User: The target is a SET domain-containing protein.

Target sequence: MSFVDCSKVDVLKTEKKGMGAFANQAIQKDTLIEKGVMRRILCEGNKNPYLFTWSENRDVWAFASGCATFYNTSIQPNCKVVRDFENDIFEIYALSDIQKGEELTHKYKSLEWRECFKELHNEIQ

Starting nanobody, numbered sequentially: DVQLQASGGGSVQAGGSLRLSCVASQNLNLFEWFGWYRQVPGSQRERVALILDDFKVYAGSVEGRFTISRDNAKNSIYLQMNNLKPEDSAVYYCRAGRDRGYWGQGTQVTVSS

Computed backbone of the complex, before any changes:
Amino acid sequence: MSFVDCSKVDVLKTEKKGMGAFANQAIQKDTLIEKGVMRRILCEGNKNPYLFTWSENRDVWAFASGCATFYNTSIQPNCKVVRDFENDIFEIYALSDIQKGEELTHKYKSLEWRECFKELHNEIQ
Amino acid sequence: DVQLQASGGGSVQAGGSLRLSCVASQNLNLFEWFGWYRQVPGSQRERVALILDDFKVYAGSVEGRFTISRDNAKNSIYLQMNNLKPEDSAVYYCRAGRDRGYWGQGTQVTVSS
């Protein structure tokens, strides 16, 4: 069984802001979109927008395999991220039926408090 | 510090129902998610259900028959198991996700034909 599967996701240039993750096929609500592994990194994650918080206390950082770092944030996301800190894996599920070509978004856990996201948070309020 | 106490297992005939309960020693809002897992001898534990806030996901083999839920006032997570089949026989474990995985002790479910 593969620990990494991002085969339903394309990383493409967005019209306004860098890259984003997009569905390359229709995806049914509540089904798995992507799964992968996290690699823990010793660094100051507040300054690196490509790192995920990987603990409840915000003191562990990790880099995600696959396409996960390219999902943009939304206050009305169509994806849900499940983090398994014990096994260093993640899963991303569809919150709604998603059509081919639709952008995949989730709500960043660290959006309100990370320095690298401060401007982004203010823009989407 | 974190303890999860699972209960509600037992023996039932195929087609019957059981409700598993898991009581946490801390407020449920301190956890990112909860799940129910099951294990038959010689196999790895498999996740059968997960709840994160209002989001729920199920293994294909139990979808439509099992329902995960939570009651924050009782610090409890439940698994309602309907239309049980012999292949649902296993030791069931609750799990809570926070800074690591926290496991409850298992409760045996046995479904006879």

All structures and binding effects here are a model's predictions, plausible but unmeasured. What does V57F+D99E do to the nanobody?

Expert: Val57 rests on target Tyr93, and Asp99 grazes target Glu56 and Phe85. The mutant scores far below the starting sequence. It has no reliable predicted placement, so contacts cannot explain why.

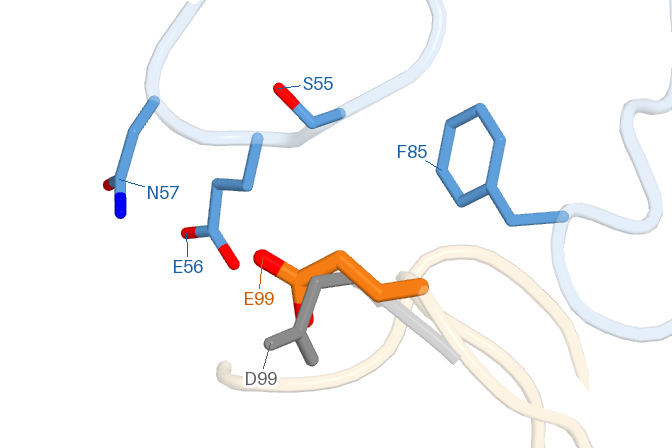
D99E near target Glu56 and Phe85, with the old side chain gray, the new one orange and target residues blue. In every panel, a dashed line is a polar contact in that particular model; the text goes by what most predictions agree on, which may be fewer bonds.

User: What about E32W+R98N?

Expert: Glu32 forms a salt bridge with target Arg83, and Arg98 touches target Glu56. Computed binding goes down sharply. The new contacts are uncertain, but removing two complementary charges may be costly.

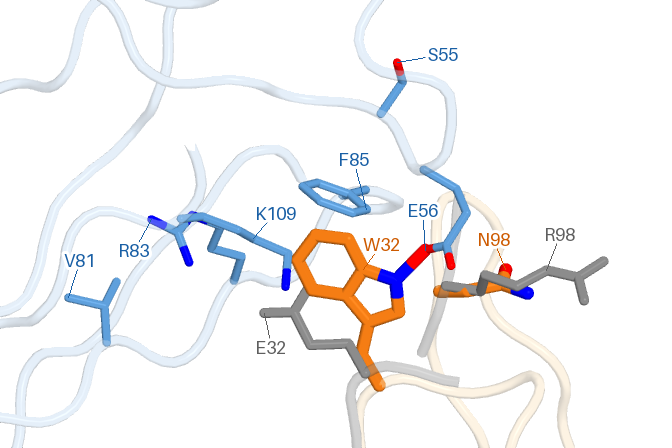
E32W+R98N near target Glu56 and Arg83.

User: And N29D+G97M?

Expert: Neither Asn29 in CDR1 nor Gly97 in CDR3 touches the target consistently. This mutant scores far above the start and becomes the parent sequence. Met97 lies against target Asp84 and Phe85, while Asp29 still has no partner. Added packing is the likely reason, though neither change is tested alone.

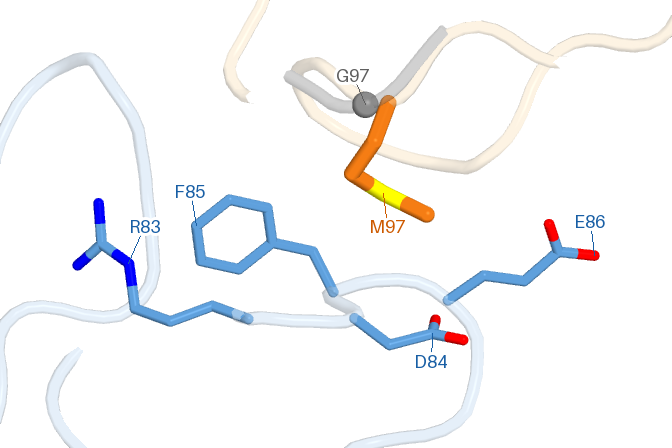
G97M near target Asp84 and Phe85.

User: How does L52I+D53L fare?

Expert: In CDR2, Leu52 covers target Lys80 and Val82, and Asp53 brushes that lysine. Computed binding goes down. Ile52 keeps only the lysine contact, and Leu53 has no lasting partner. Lost packing or lost negative charge could be responsible.

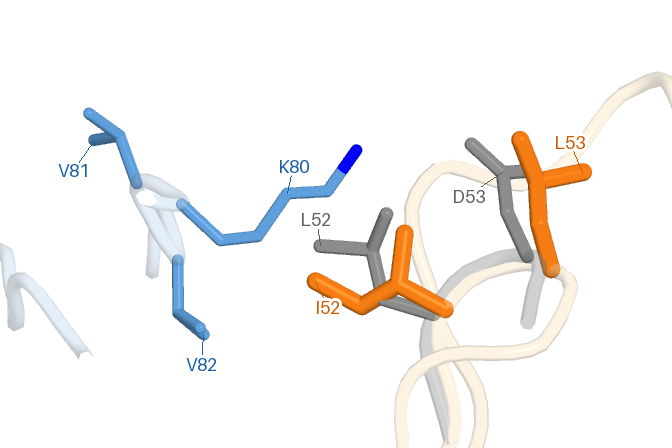
L52I+D53L near target Lys80 and Val82.

User: What happens with E32Y+W33Q?

Expert: Glu32 now pairs with target Arg83 and Lys109, while Trp33 touches target Val82 and hydrogen-bonds to the Arg83 backbone. The mutant scores below the parent sequence. Both new residues bond to the target backbone, which apparently cannot make up for the salt bridges and valine contact.

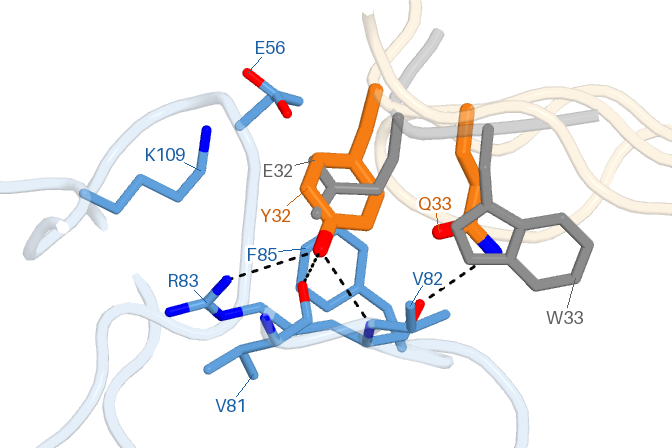
E32Y+W33Q near target Val82, Arg83 and Lys109.

User: And F55L+M97K?

Expert: Phe55 sits on target Lys80, Tyr93 and Leu95, and Met97 on target Asp84 and Phe85. Computed binding drops steeply. Leu55 trades target Leu95 for Asp30, and Lys97 keeps methionine's neighbors. Binder Glu32 loses target Phe85 and Lys109. A charge against that phenylalanine may be unfavorable, but the changes are not separated.

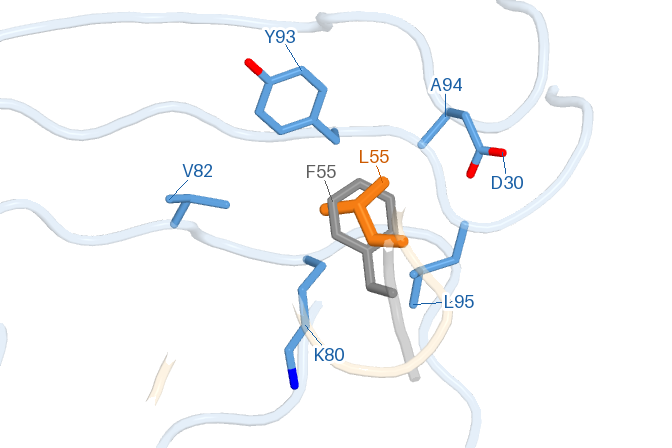
F55L near target Asp30, Lys80, Tyr93 and Leu95.

User: What does F55K+D99F do?

Expert: Phe55 covers target Lys80, Tyr93 and Leu95, while Asp99 skims target Glu56 and Phe85. The result is far below the parent sequence, with no dependable docking. Possibly Lys55 repels target Lys80.

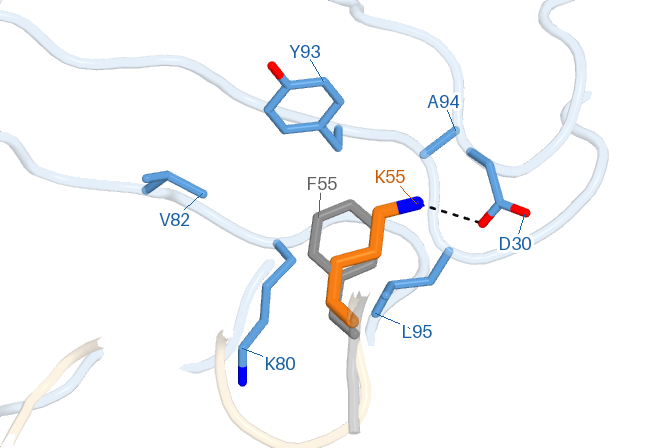
F55K near target Lys80, Tyr93 and Leu95.

User: And D99Y?

Expert: Asp99 has only glancing contact with target Glu56 and Phe85. Computed binding goes up, making this the parent sequence. Tyr99 spreads over target Trp54, Ser55, Glu56 and Phe85 and hydrogen-bonds to target Thr53. It probably helps by covering these loops and removing an acid beside a glutamate.

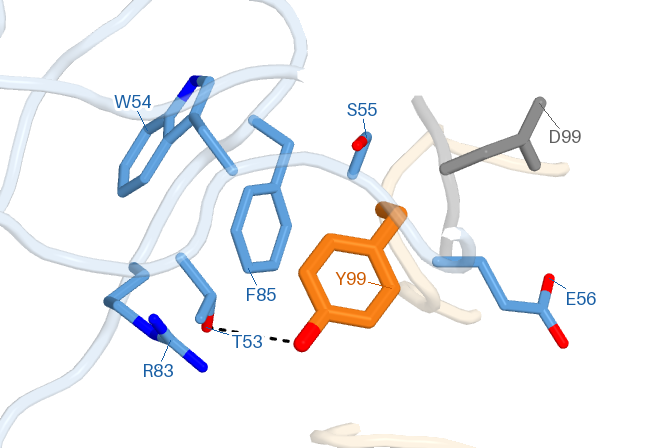
D99Y near target Thr53, Trp54, Glu56 and Phe85.

User: How about F55V+R98K?

Expert: Phe55 meets target Lys80, Tyr93 and Leu95, and Arg98 now forms a salt bridge with target Glu56. This scores below the parent sequence. Val55 no longer reaches the lysine, and Lys98 hardly meets the glutamate, so shorter reach may hurt at either site.

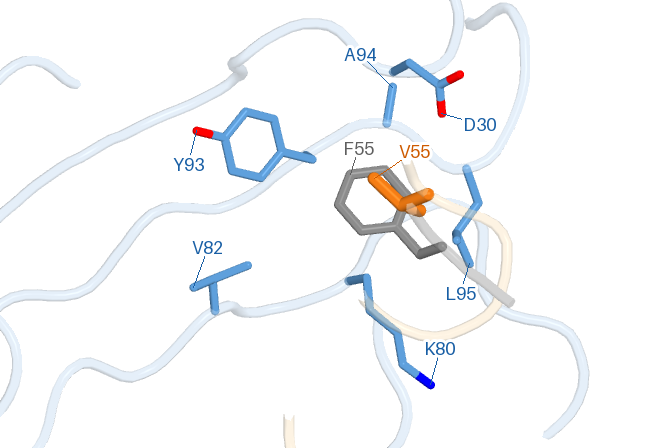
F55V near target Lys80, Tyr93 and Leu95.

User: What comes of L50W?

Expert: Leu50 in CDR2 rests against target Val82. Computed binding falls a long way. Trp50 keeps that contact, but binder Arg47 loses its hydrogen bond to target Tyr93, and binder Arg95 its salt bridge to target Asp84. The bulky ring probably disturbs the surrounding fit.

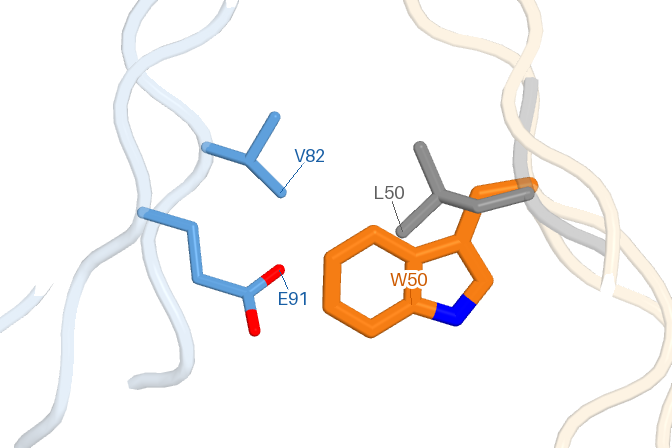
L50W near target Val82 and Glu91.

User: And Y99N+R100N?

Expert: Tyr99 spans target Thr53 through Glu56 and Phe85, while Arg100 grazes target Phe85 and Glu86. The mutant scores below the parent sequence. Asn99 bonds to the target's Glu56 backbone, and Asn100 stays peripheral. Losing the ring's packing is the likely cost.

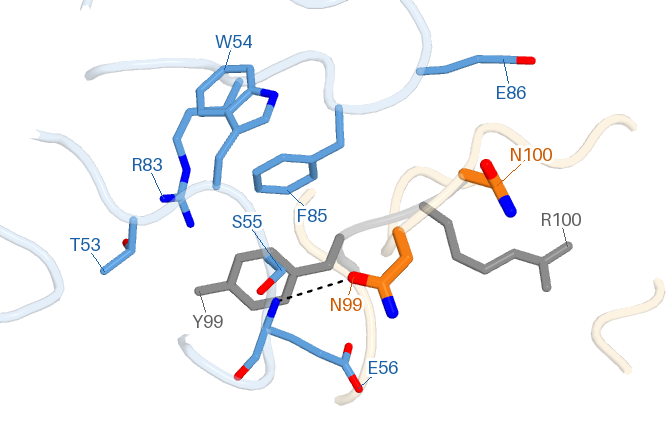
Y99N+R100N near target Trp54, Glu56, Phe85 and Glu86.

User: What about E32R+R98Y?

Expert: Glu32 pairs with target Arg83, and Arg98 with target Glu56. Computed binding goes down heavily. Tyr98 still touches the glutamate, but both salt bridges vanish and Arg32 sits beside another arginine. Mismatched charge is a plausible cause.

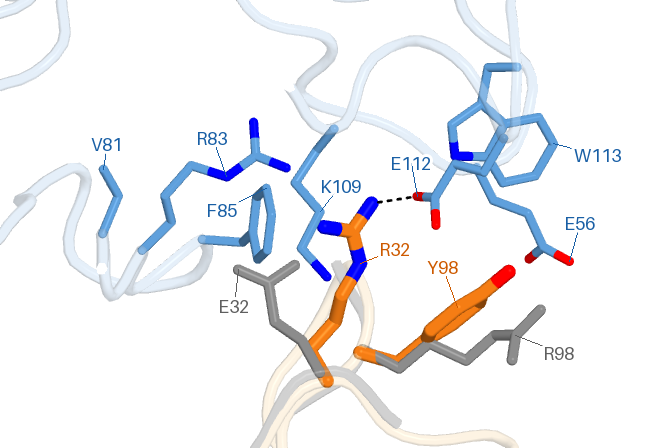
E32R+R98Y near target Glu56 and Arg83.

User: How does L52V+G101S compare?

Expert: Leu52 touches target Lys80 and Val82, and the Gly101 backbone bonds to target Glu86. It scores about level with the parent sequence, which is retained. Val52 keeps both partners. Ser101 adds packing and a hydrogen bond to the glutamate, without evident net benefit.

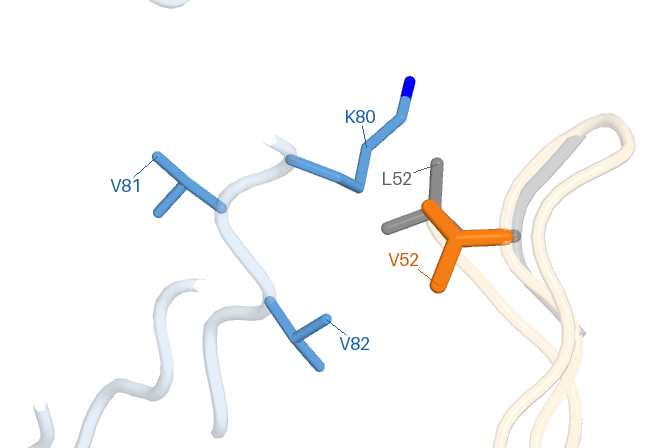
L52V near target Lys80 and Val82.

User: And E32K+F55V?

Expert: Glu32 contacts target Arg83 and Phe85, and Phe55 contacts target Lys80, Tyr93 and Leu95. This lands far below the parent sequence. No trustworthy arrangement emerges, though charge reversal beside the arginine is again a suspect.

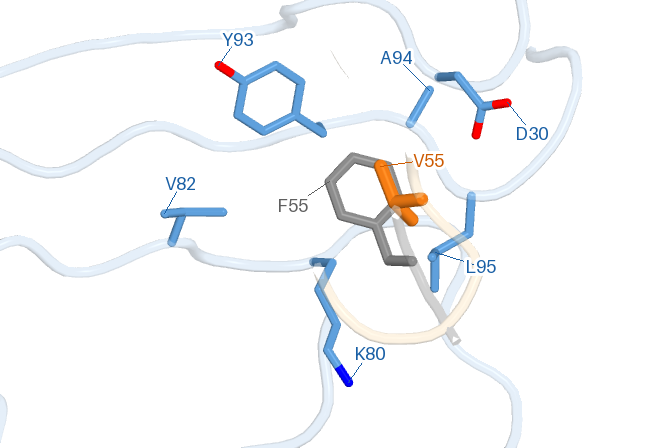
F55V beside target Lys80, Tyr93 and Leu95.

User: What does V57W+Y99F do?

Expert: Val57 touches target Tyr93, while Tyr99 covers the target loops and bonds to their Thr53. Computed binding is essentially unchanged, and the parent sequence stays. Trp57 keeps its partner, and Phe99 covers the same surface without the hydrogen bond, suggesting that the ring matters more than the hydroxyl.

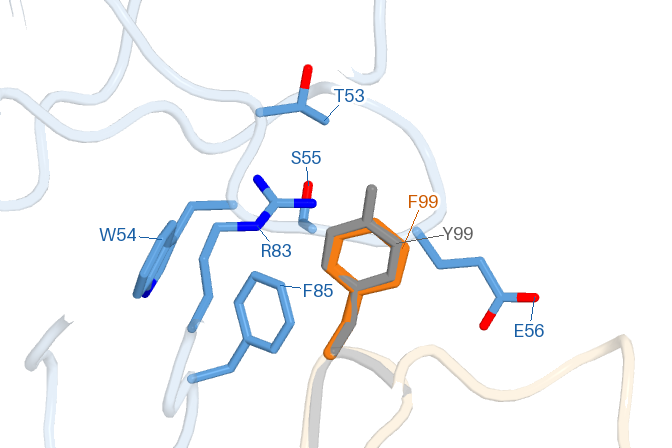
Y99F near target Thr53, Trp54, Glu56 and Phe85.

User: How about F55L+G101A?

Expert: Phe55 lies on target Lys80, Tyr93 and Leu95, and Gly101 bonds through its backbone to target Glu86. The mutant scores above the parent sequence and replaces it. Leu55 touches target Asp30, Lys80 and Tyr93. Ala101 leans on target Glu86, which gains a hydrogen bond from binder Trp103, and binder Trp33 regains target Asp84. Either change could improve the fit. Leucine's presence here also hints that Lys97 was the trouble in F55L+M97K.

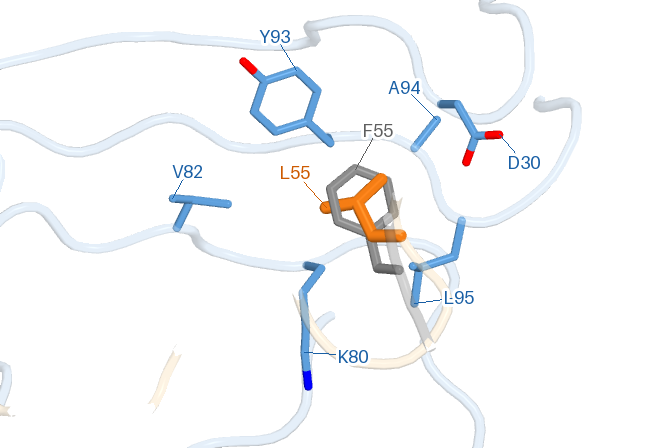
F55L beside target Asp30, Lys80 and Tyr93.

User: And Y99Q?

Expert: Tyr99 lies across target Trp54, Ser55, Glu56 and Phe85. Computed binding goes down. Gln99 reaches only the glutamate, which supports the value of a broad ring here.

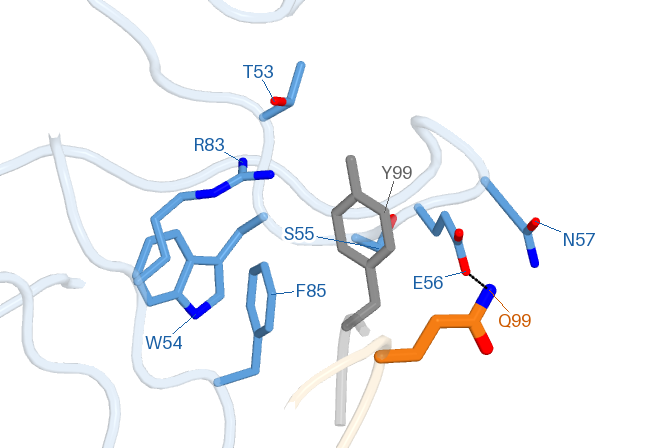
Y99Q near target Trp54, Glu56 and Phe85.

User: What happens with K56Y+A101E?

Expert: Lys56 brushes target Asp30, and Ala101 rests on target Glu86. The pair scores below the parent sequence. Tyr56 remains marginal, while Glu101 puts negative charge beside target Glu86, which loses its bonds to binder Arg95 and Trp103. Repulsion is the likely explanation.

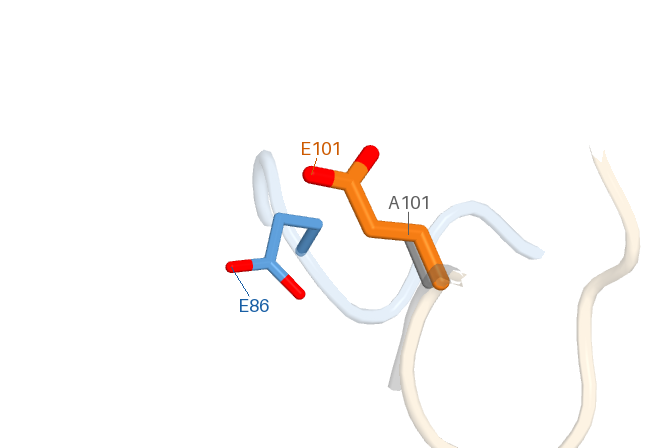
A101E near target Glu86.

User: And Y99D+R100K?

Expert: Tyr99 covers target Trp54 through Glu56 and Phe85, and Arg100 just reaches that phenylalanine. Computed binding declines. Lys100 is similarly peripheral, but Asp99 gives up the packing and probably repels target Glu56.

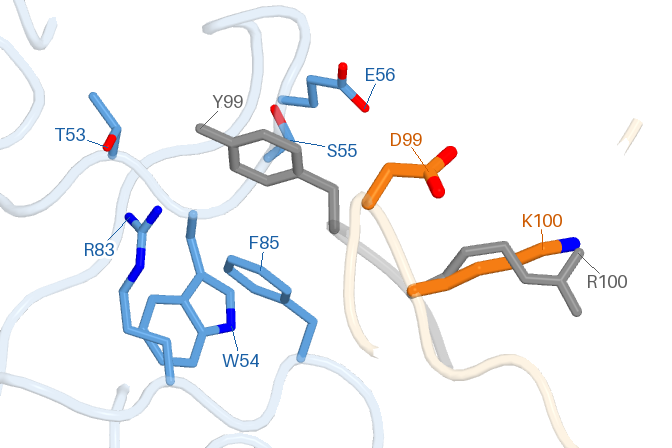
Y99D+R100K near target Trp54, Glu56 and Phe85.

User: Which design is best overall, and what does this target want?

Expert: The best carries N29D+F55L+G97M+D99Y+G101A and scores far above the start, with a confidently predicted interface.

Its sequence: DVQLQASGGGSVQAGGSLRLSCVASQNLDLFEWFGWYRQVPGSQRERVALILDDLKVYAGSVEGRFTISRDNAKNSIYLQMNNLKPEDSAVYYCRAMRYRAYWGQGTQVTVSS

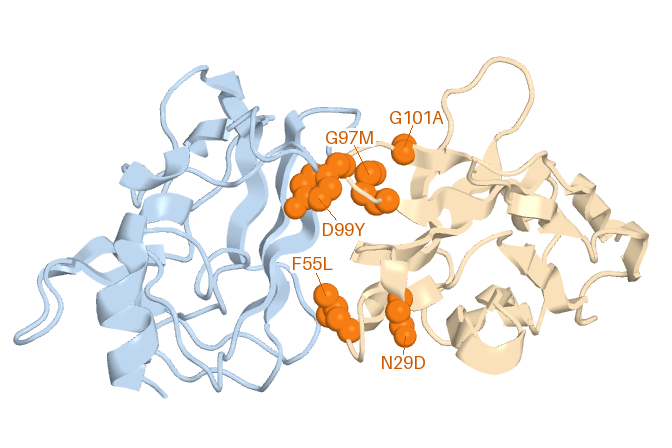
The final complex, with the target pale blue, the binder pale orange and side chains that differ from the start as orange spheres.

The predictions favor nonpolar packing from CDR3: an aromatic ring at binder position 99 over target Trp54 through Glu56 and Phe85, and probably methionine at 97 and alanine at 101. The ring has the clearest support, because single changes isolate it. On the target strands bearing Lys80, Val82 and Tyr93, they favor binder Trp33 and moderately sized hydrophobic residues at 50, 52 and 55, while 57 appears to accept valine or tryptophan.

They also favor matched charges. Binder Glu32 and Asp53 pair with target Arg83 and Lys80, respectively. Binder Arg47 meets target Glu91, binder Arg95 meets target Asp84 and Glu86, and binder Arg98 meets target Glu56.

In the binder, the predictions argue against tryptophan at 50 and losing the ring at 99. Less certainly, since the changes come in pairs, they discourage replacing Glu32 or Arg98, lysine at 55 or 97, and an acid at 101.